The target is a toxin from Actinomycetota, with the sequence: MEILRSAFRHGVADEDIHHALRGALAVDEVGEDPLRYLVLGPDRAGNLLELVVLDRPQGPAVIHAMGMRPKYRSLLPKGW

The starting antibody Fv, numbered sequentially along each chain, was: VH: QVQLQHSGGGLEQPGGSLRISCAASGFTFKDSYMSWVRQAPGKGLQWVSTISHSGSDIHYADSVRGRFTVSRDTSKNMVYLQMNSLRVEDTALYYCVKVQILRHFWGQGTLVTVSS VL: DIQMTQSPATLSVSPGETVTLSCRASQSVYFFVAWYRHKAGQAPMILVSGGSIRGSGAPARFSGSGYGTEFTLTITSLQSEDFAVYYCLQYYNGRATFGQGTKVEVK

Folding the sequences together gives this model.
Amino acid sequence: MEILRSAFRHGVADEDIHHALRGALAVDEVGEDPLRYLVLGPDRAGNLLELVVLDRPQGPAVIHAMGMRPKYRSLLPKGW
Amino acid sequence: QVQLQHSGGGLEQPGGSLRISCAASGFTFKDSYMSWVRQAPGKGLQWVSTISHSGSDIHYADSVRGRFTVSRDTSKNMVYLQMNSLRVEDTALYYCVKVQILRHFWGQGTLVTVSS
Amino acid sequence: DIQMTQSPATLSVSPGETVTLSCRASQSVYFFVAWYRHKAGQAPMILVSGGSIRGSGAPARFSGSGYGTEFTLTITSLQSEDFAVYYCLQYYNGRATFGQGTKVEVK
């Protein structure tokens, strides 16, 4: 999955973004044109990240990554 | 709360035409891609067509391309499937589906029967 | 078009067993996979989305796994309502391609 320059604005490492994608705990649709998804998942140290993924015609891309904000806590599965 | 209500459907002869529709309501955010999915008697689920909210991104299954046209009326939250040059193999229960990663919402389906 | 291949085609099992269903995509679909249970005369029920995330209202005995091309659905302690047809679905790039289904039937 492509990771755009904008996804690095908050200093999240490439490997941590990929880790969070593979270990996603929650995914929710948050926009369209193109389809846009919020992805919540852990980095390699277990810290929760929030990612934004575009589902573009040329392929999906991560456009945003940062430490998960508290307002998304309710989307997580029980026990997190 | 998302609700999907079907209308249309019925019996047609091979080569005939029919239009089915789906009314969407209860969206709390933005509309997403809407899909048509069908199930022929004794068969599995088959994707038919997808249309984006804006109508700018449209896809068809090969089995219906050139015969079916998906469209929508955003002011009425309606999705339509115009079915032309109907074949017996188009006989199925047709579902309107709102596809989202966490919430896939299905209508109740409408029956289309094509027989001579 | 992205092909979704399910296995097995049919599975004969007893209530209370644990089963694993498989789905393979012809190319990477990342996490864009869902699993449905479909009982005759009912609308399909979402069990898992995002490859591994249990859908709202899906019983805890259902769990999904996978990313990329290989996906599984595990059902622990099968209940009477679980004897049905199960579909995997890819929804990458706004399309919805189904596997052919796995029928889970009572032994």
């Amino acid at each position: 999955m492509e990771i755009l320059r904008s996804a690095f604005r908050h200093g999240v490492a490439d490997e941590d973004i990929h880790h969070a994608l593979r270990g996603a705990l929650a995914v929710d649709e948050v926009g369209e044109d193109p389809l846009r998804y919020l992805v919540l998942g852990p980095d390699r140290a277990g810290n929760l990240l929030e990612l934004v993924v575009l589902d573009r015609p040329q392929g999906p891309a991560v456009i945003h990554a940062m430490g998960m904000r508290p307002k998304y806590r309710s989307l997580l599965p029980k026990g997190w | 709360q998302v609700q999907l209500q079907h209308s249309g459907g019925g019996l047609e002869q091979p080569g005939g035409s029919l239009r089915i529709s789906c009314a969407a309501s209860g969206f709390t955010f933005k509309d997403s891609y809407m899909s048509w999915v069908r199930q022929a008697p004794g068969k599995g689920l088959q994707w038919v067509s997808t249309i984006s909210h804006s109508g700018s991104d449209i896809h068809y299954a090969d089995s219906v391309r050139g015969r079916f046209t998906v469209s929508r009326d955003t002011s009425k939250n309606m999705v339509y499937l115009q079915m032309n040059s109907l074949r017996v193999e188009d006989t199925a229960l047709y579902y309107c589906v709102k596809v989202q990663i966490l919430r896939h919402f299905w209508g109740q389906g409408t029956l289309v029967t094509v027989s001579s | 078009d992205i092909q979704m291949t399910q296995s097995p085609a049919t599975l004969s099992v007893s209530p209370g067993e644990t089963v694993t269903l498989s789905c393979r995509a012809s190319q990477s679909v990342y996490f864009f996979v869902a699993w449905y249970r479909h009982k005759a005369g009912q609308a399909p029920m979402i069990l898992v989305s995002g490859g591994s995330i249990r859908g709202s209202g899906a019983p805890a005995r259902f769990s999904g796994s996978g990313y990329g091309t290989e996906f599984t659905l595990t059902i622990t302690s099968l209940q009477s309502e679980d004897f049905a047809v199960y579909y995997c679905l890819q929804y990458y790039n706004g399309r919805a391609t189904f596997g052919q289904g796995t029928k889970v039937e009572v032994k």

All structures and binding outcomes described here were computed predictions, not measurements.

## Candidate 1: heavy S52I, S54N and S56L

With heavy S52I, S54N and S56L applied, predicted binding went down. These CDR-H2 serines sat around target Asp33, with Ser54 hydrogen-bonded to it. Bulky hydrophobic groups probably suited that carboxylate poorly, but the variant could not be placed reliably, and no single substitution could be blamed.

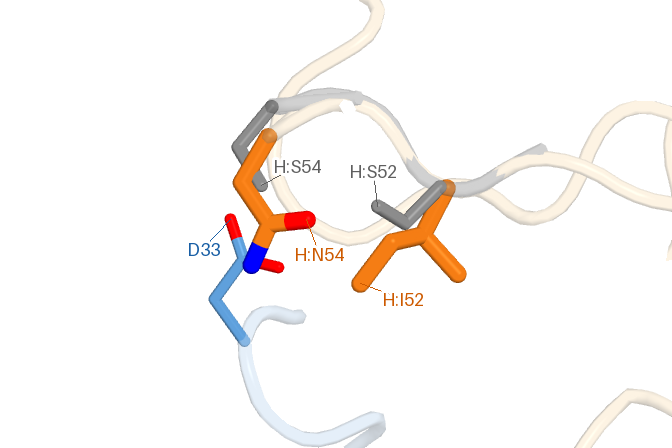
Heavy S52I and S54N near target Asp33, overlaid on the earlier pose, with old side chains gray, new ones orange and the target blue. In every panel, a dashed line is a polar contact in that particular model; some don't hold up in repeat predictions, and the text doesn't count them.

## Candidate 2: heavy D31H, light Y30H and G94F

Combining heavy D31H with light Y30H and G94F decreased predicted affinity sharply. In the parent sequence, light Tyr30 rested against target Met1 and Pro60, while the other two positions only grazed acidic target residues. No dependable structure emerged, so the cause stayed unresolved.

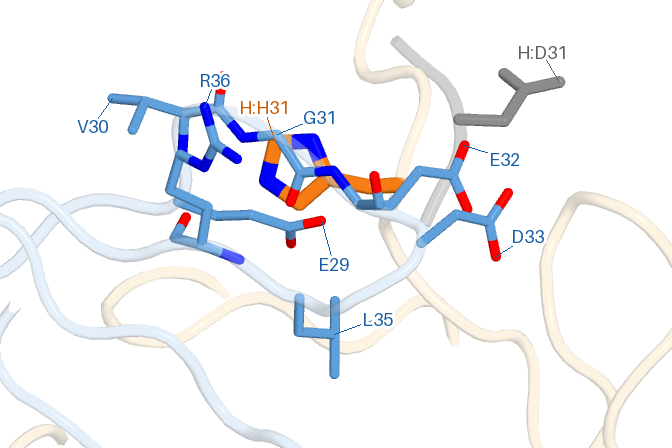
Heavy D31H overlaid on the earlier pose, near target Glu29, Glu32 and Asp33.

## Candidate 3: light Y92I

Introducing light Y92I raised predicted binding greatly. The CDR-L3 tyrosine had leaned on target Pro60, whereas isoleucine merely brushed Asp55. The gains lay in CDR-L1, where light Phe31 reached target Leu21 and Val53, and light Phe32 met target Asp55. Removing the ring may have let those neighbours settle closer. This became the parent sequence.

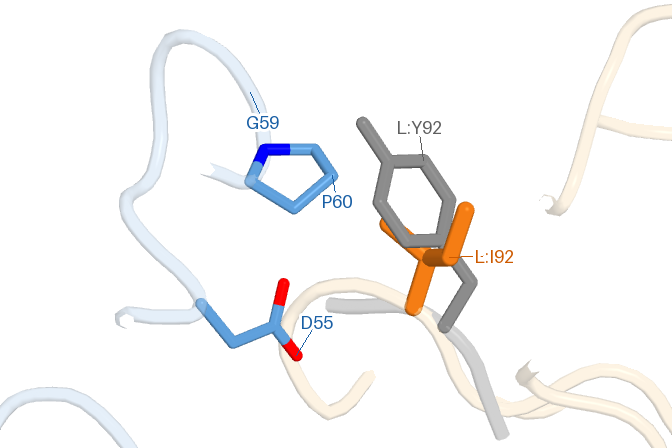
Light Y92I beside target Asp55, Gly59 and Pro60.

## Candidate 4: heavy Q100K

When heavy Q100K was applied, modelled binding went up. The CDR-H3 glutamine had been lying against target Leu35. Lysine instead formed a salt bridge with target Glu29, which also gained a backbone hydrogen bond from heavy Ile101. Positive charge plausibly suited this acidic stretch, and the substitution was kept.

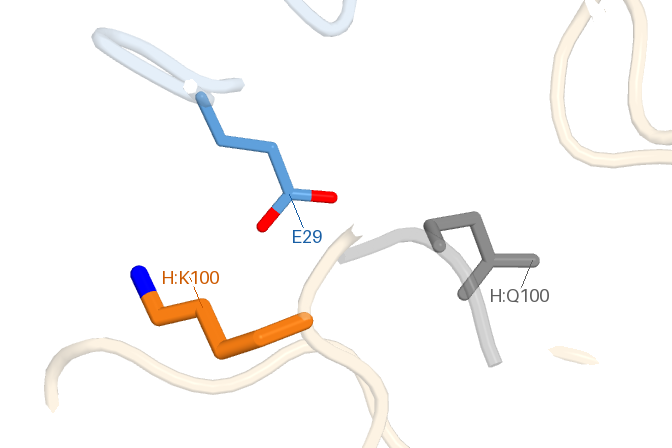
Heavy Q100K beside target Glu29, with the old binder overlaid on the new pose.

## Candidate 5: light I92Y

The reversion light I92Y left computed affinity far below that of the parent sequence. Tyrosine regained target Pro60, but heavy Lys100 and Ile101 lost their bonds to target Glu29, and light Phe31 left target Met1. The ring apparently affected how both chains sat, so isoleucine stayed.

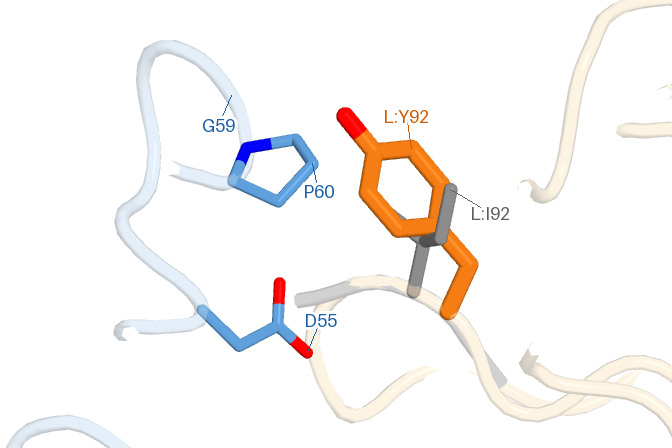
Light I92Y beside target Asp55, Gly59 and Pro60.

## Candidate 6: light Y30L

Introducing light Y30L lowered predicted binding steeply. Leucine kept tyrosine's contacts with target Met1 and Pro60, so the cost seemed indirect: light Phe31 lost target Met1 and Val53, and heavy Ile101 lost its backbone bond to target Glu29.

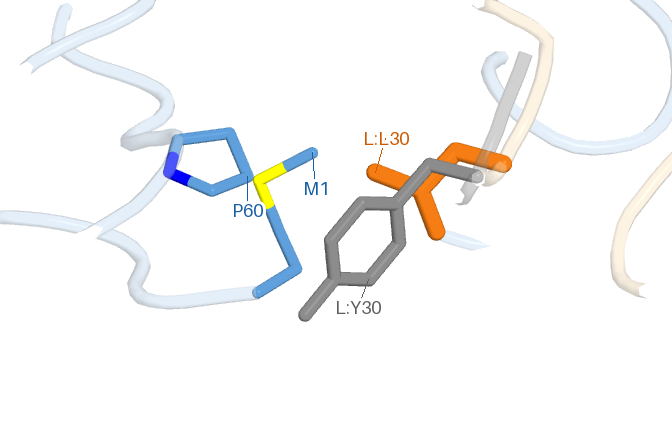
Light Y30L with target Met1 and Pro60.

## Candidate 7: heavy D31R and Y33S, light F32H

With heavy D31R and Y33S plus light F32H, predicted binding stayed about flat. Heavy Arg31 found no stable partner. Heavy Ser33 traded tyrosine's packing against target Glu32 and Leu35 for hydrogen bonding to Glu32, and light His32 added a hydrogen bond to target Asp55. Meanwhile, heavy Lys100 and Ile101 lost their bonds to target Glu29. Gains and losses may have cancelled, and the parent sequence stood.

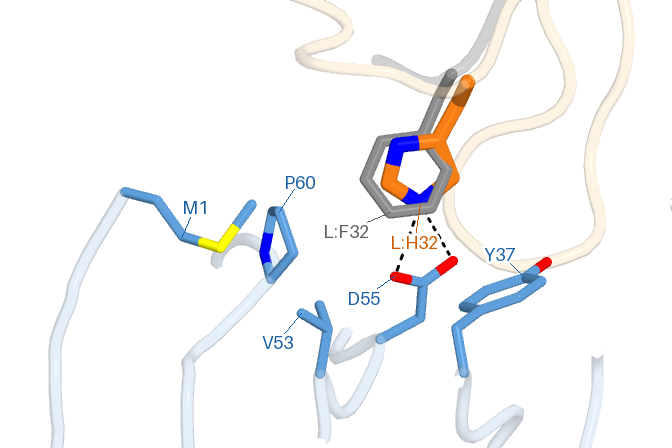
Light F32H among target Tyr37, Asp55 and Pro60.

## Candidate 8: light I53L

The light I53L variant roughly matched the parent sequence in predicted affinity and was not kept. Either aliphatic side chain at this CDR-L2 position covered the target strand at Leu25, Ala26 and Val27. Light Phe31 lost target Met1 without evident cost.

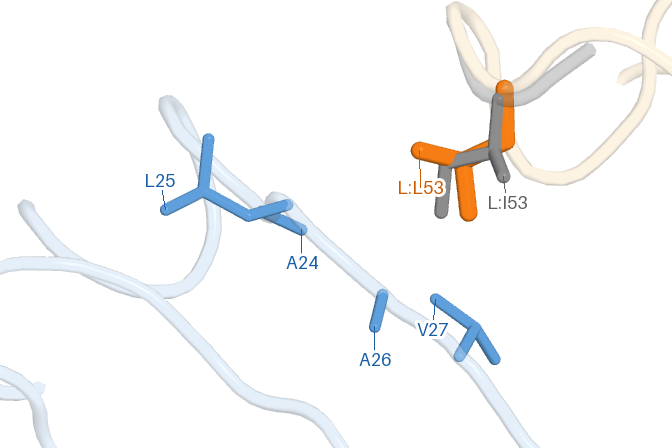
Light I53L along target Ala24 to Val27.

## Candidate 9: heavy Y33R, light F31L and G94Q

Introducing heavy Y33R with light F31L and G94Q raised predicted binding. In CDR-H1, heavy Arg33 preserved tyrosine's packing against target Glu32 and Leu35 and added salt bridges to Glu29 and Glu32, while heavy Lys100 gave up its own. Light Leu31 held target Val39 but relinquished Met1, Leu21 and Val53. Where glycine had hardly reached the target, light Gln94 lay along Asp55, Arg56 and Pro57, with a backbone hydrogen bond to Asp55.

Charge pairing and fuller loop coverage probably outweighed the lost packing, though no substitution was tested alone. All three entered the parent sequence.

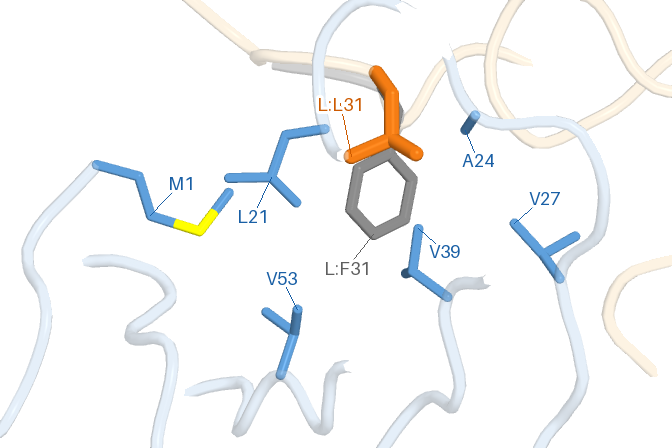
Light F31L among target Met1, Leu21, Val39 and Val53.

## Candidate 10: heavy K100N

When heavy K100N was applied, computed binding stayed about level. Lysine now only skirted target Asp28 and Glu29, and asparagine likewise skirted Glu29. With heavy Arg33 pairing that acid, the charge here seemed dispensable, although lysine was retained.

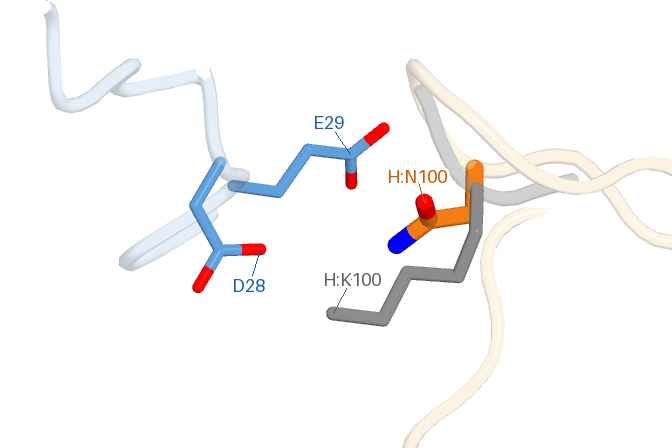
Heavy K100N near target Asp28 and Glu29.

## Candidate 11: heavy K100Y

Heavy K100Y gave a predicted affinity close to that of the parent sequence. Unlike the loosely engaged lysine, tyrosine hydrogen-bonded to target Asp28 and rested on Glu29. These extra contacts brought no clear benefit, and it was not adopted.

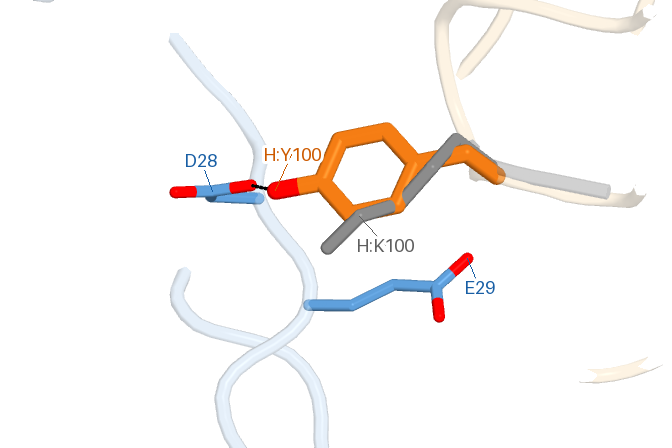
Heavy K100Y near target Asp28 and Glu29.

## Candidate 12: heavy S54A, D57L and I101V

Introducing heavy S54A, D57L and I101V left predicted binding intact. Heavy Ala54 forfeited a hydrogen bond to target Asp33, while heavy Leu57 replaced a negative charge near that acid with packing against it and Pro34. Heavy Val101 kept isoleucine's contacts. Relief of repulsion may have offset the lost bond, and none was carried forward.

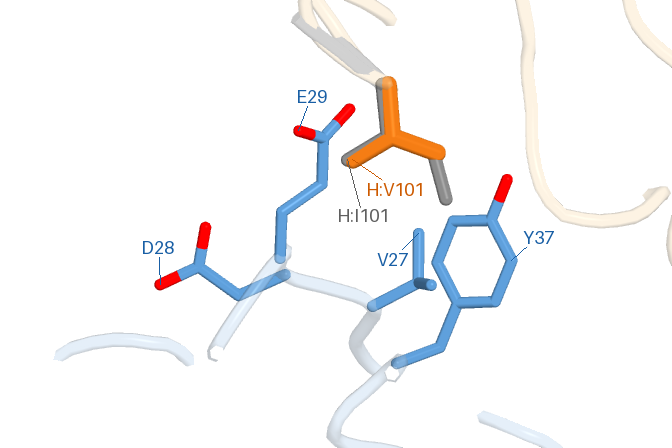
Heavy I101V with target Val27, Asp28, Glu29 and Tyr37.

## Candidate 13: light I92K

With light I92K, modelled binding hardly moved. Isoleucine by now contacted target Pro60, and lysine did too, presumably through its aliphatic stem. Light Asn93 lost target Pro57 and Gly59, while light Phe32 gained target Met1. Isoleucine remained.

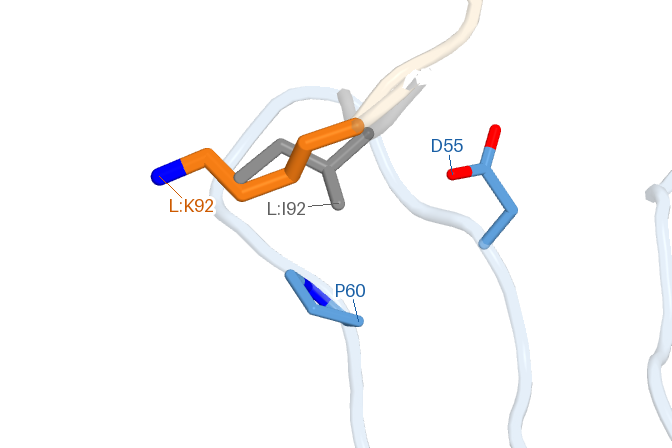
Light I92K beside target Asp55 and Pro60.

## Candidate 14: heavy I101V

Heavy I101V alone approximately matched the parent sequence in predicted affinity and was not kept. Valine preserved the packing against target Val27, Asp28, Glu29 and Tyr37 and the backbone bond to Glu29, suggesting that isoleucine's extra carbon added little.

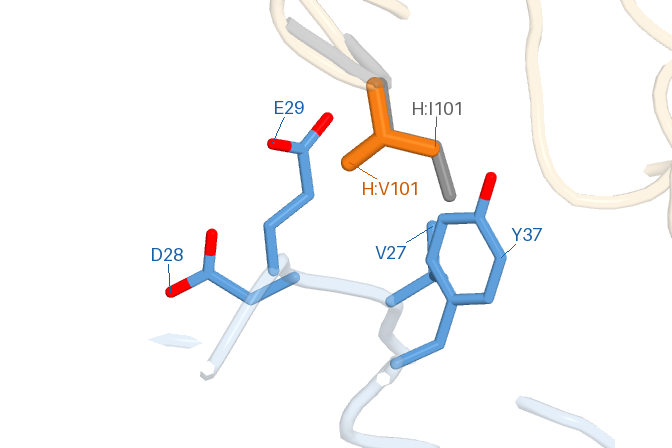
Heavy I101V beside target Val27 to Glu29 and Tyr37.

## Candidate 15: light Y30L

Introducing light Y30L into this parent sequence left predicted binding essentially intact. Leucine again covered target Met1 and Pro60, although light Phe32 lost target Pro60 and light Asn93 lost target Gly59. Unlike in candidate 6, heavy Ile101 kept its backbone bond to target Glu29, perhaps because the intervening substitutions had steadied the interface. Tyrosine was retained.

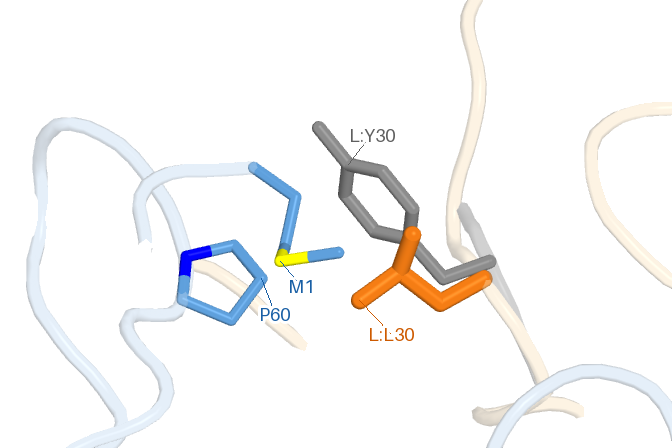
Light Y30L beside target Met1 and Pro60.

## Candidate 16: heavy I101S

When heavy I101S was applied, predicted binding stayed roughly flat. Isoleucine's packing disappeared, as did heavy Leu102's contact with target Val27. Serine, however, kept the backbone bond to target Glu29 and added hydrogen bonds to Asp28 and the Glu29 main chain. Polar contacts apparently compensated, and the parent sequence stood.

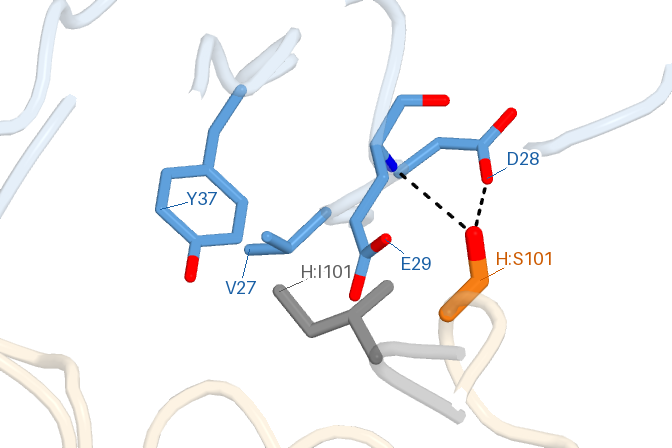
Heavy I101S with target Val27, Asp28, Glu29 and Tyr37.

## Candidate 17: light Q94W

The light Q94W variant had about the same computed affinity as the parent sequence. Like glutamine, tryptophan lay along target Asp55, Arg56 and Pro57, and it added a hydrogen bond to the Asp55 backbone. The site seemed to accept bulk without rewarding it, so glutamine stayed.

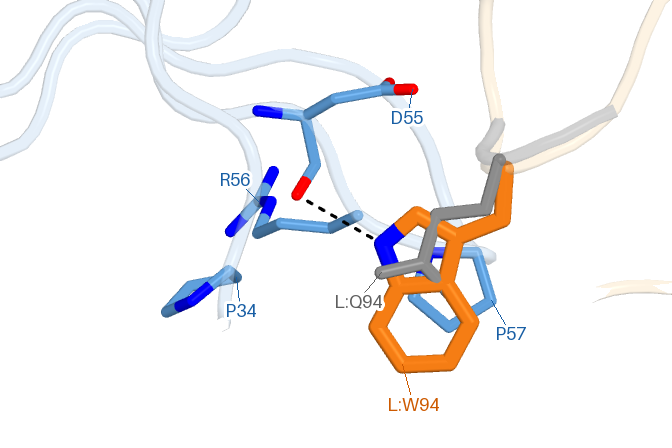
Light Q94W near target Pro34, Asp55, Arg56 and Pro57.

## Candidate 18: heavy H53R and V99I, light N93S

Introducing heavy H53R and V99I with light N93S lowered predicted binding greatly. Heavy Arg53 formed a salt bridge with target Glu32, where histidine had hydrogen-bonded, and heavy Ile99 made no lasting contact. Light Ser93 lost asparagine's hydrogen bonds to target Asp55 and Gly59 and its packing against Pro57. Despite some new light-chain contacts, heavy Ser52 and Ile101 also lost their bonds to target Asp33 and Glu29, respectively. The eroded hydrogen bonding may explain the drop, but no substitution could be singled out.

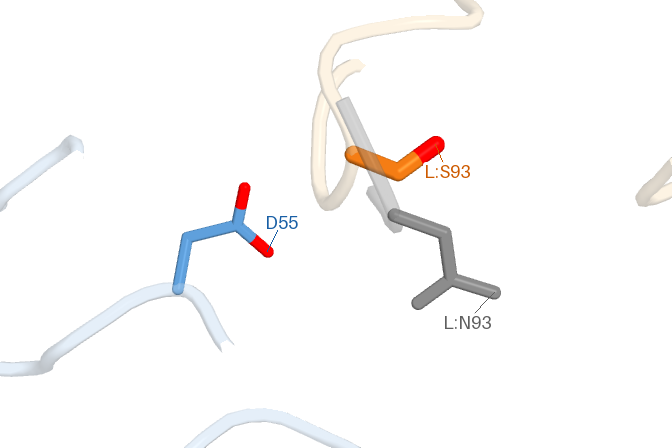
Light N93S near target Asp55, with the old binder overlaid on the new pose.

## What the predictions favored

The best design was candidate 9, carrying heavy Y33R and Q100K with light F31L, Y92I and G94Q. It had a confidently modelled interface and far better predicted binding than the start.

Its sequence was: VH: QVQLQHSGGGLEQPGGSLRISCAASGFTFKDSRMSWVRQAPGKGLQWVSTISHSGSDIHYADSVRGRFTVSRDTSKNMVYLQMNSLRVEDTALYYCVKVKILRHFWGQGTLVTVSS VL: DIQMTQSPATLSVSPGETVTLSCRASQSVYLFVAWYRHKAGQAPMILVSGGSIRGSGAPARFSGSGYGTEFTLTITSLQSEDFAVYYCLQYINQRATFGQGTKVEVK

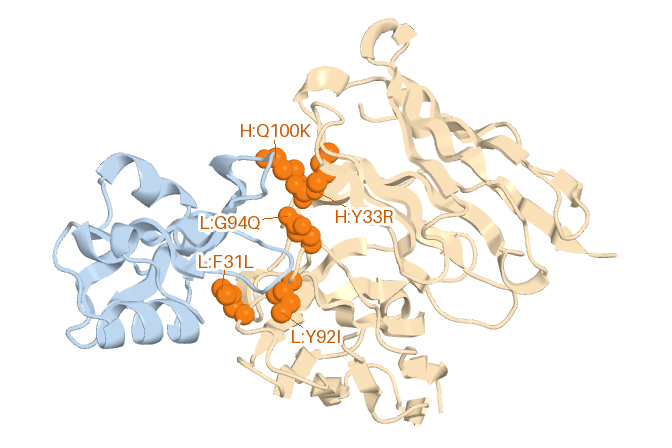
The final complex, with the target pale blue, the binder pale orange and side chains that differ from the start as orange spheres.

On the heavy chain, the predictions favored positive charge and hydrogen-bond donors facing target Glu29, Glu32 and Asp33. Heavy Arg33, His53 and serines 52, 54 and 56 supplied these, and with Arg33 present, heavy position 100 was tolerant. Heavy position 101 accepted isoleucine, valine or serine, each preserving the backbone bond to target Glu29. Losing that bond accompanied several large predicted drops, although candidate 7 absorbed the loss.

On the light chain, the favored design placed hydrophobic side chains at positions 30, 31, 32, 53, 67 and 91, against a target surface that included Leu21, Val27, Tyr37, Val39 and Pro60. Light position 92 suited isoleucine or lysine, while light Asn93 and a glutamine or tryptophan at 94 engaged the target loop from Asp55 to Gly59.

The predictions argued against tyrosine at light 92, against enlarging the CDR-H2 serines together, and against the combinations in candidates 2 and 18. Tyrosine was the safer choice at light 30, since leucine was costly in one parent sequence and tolerated in another.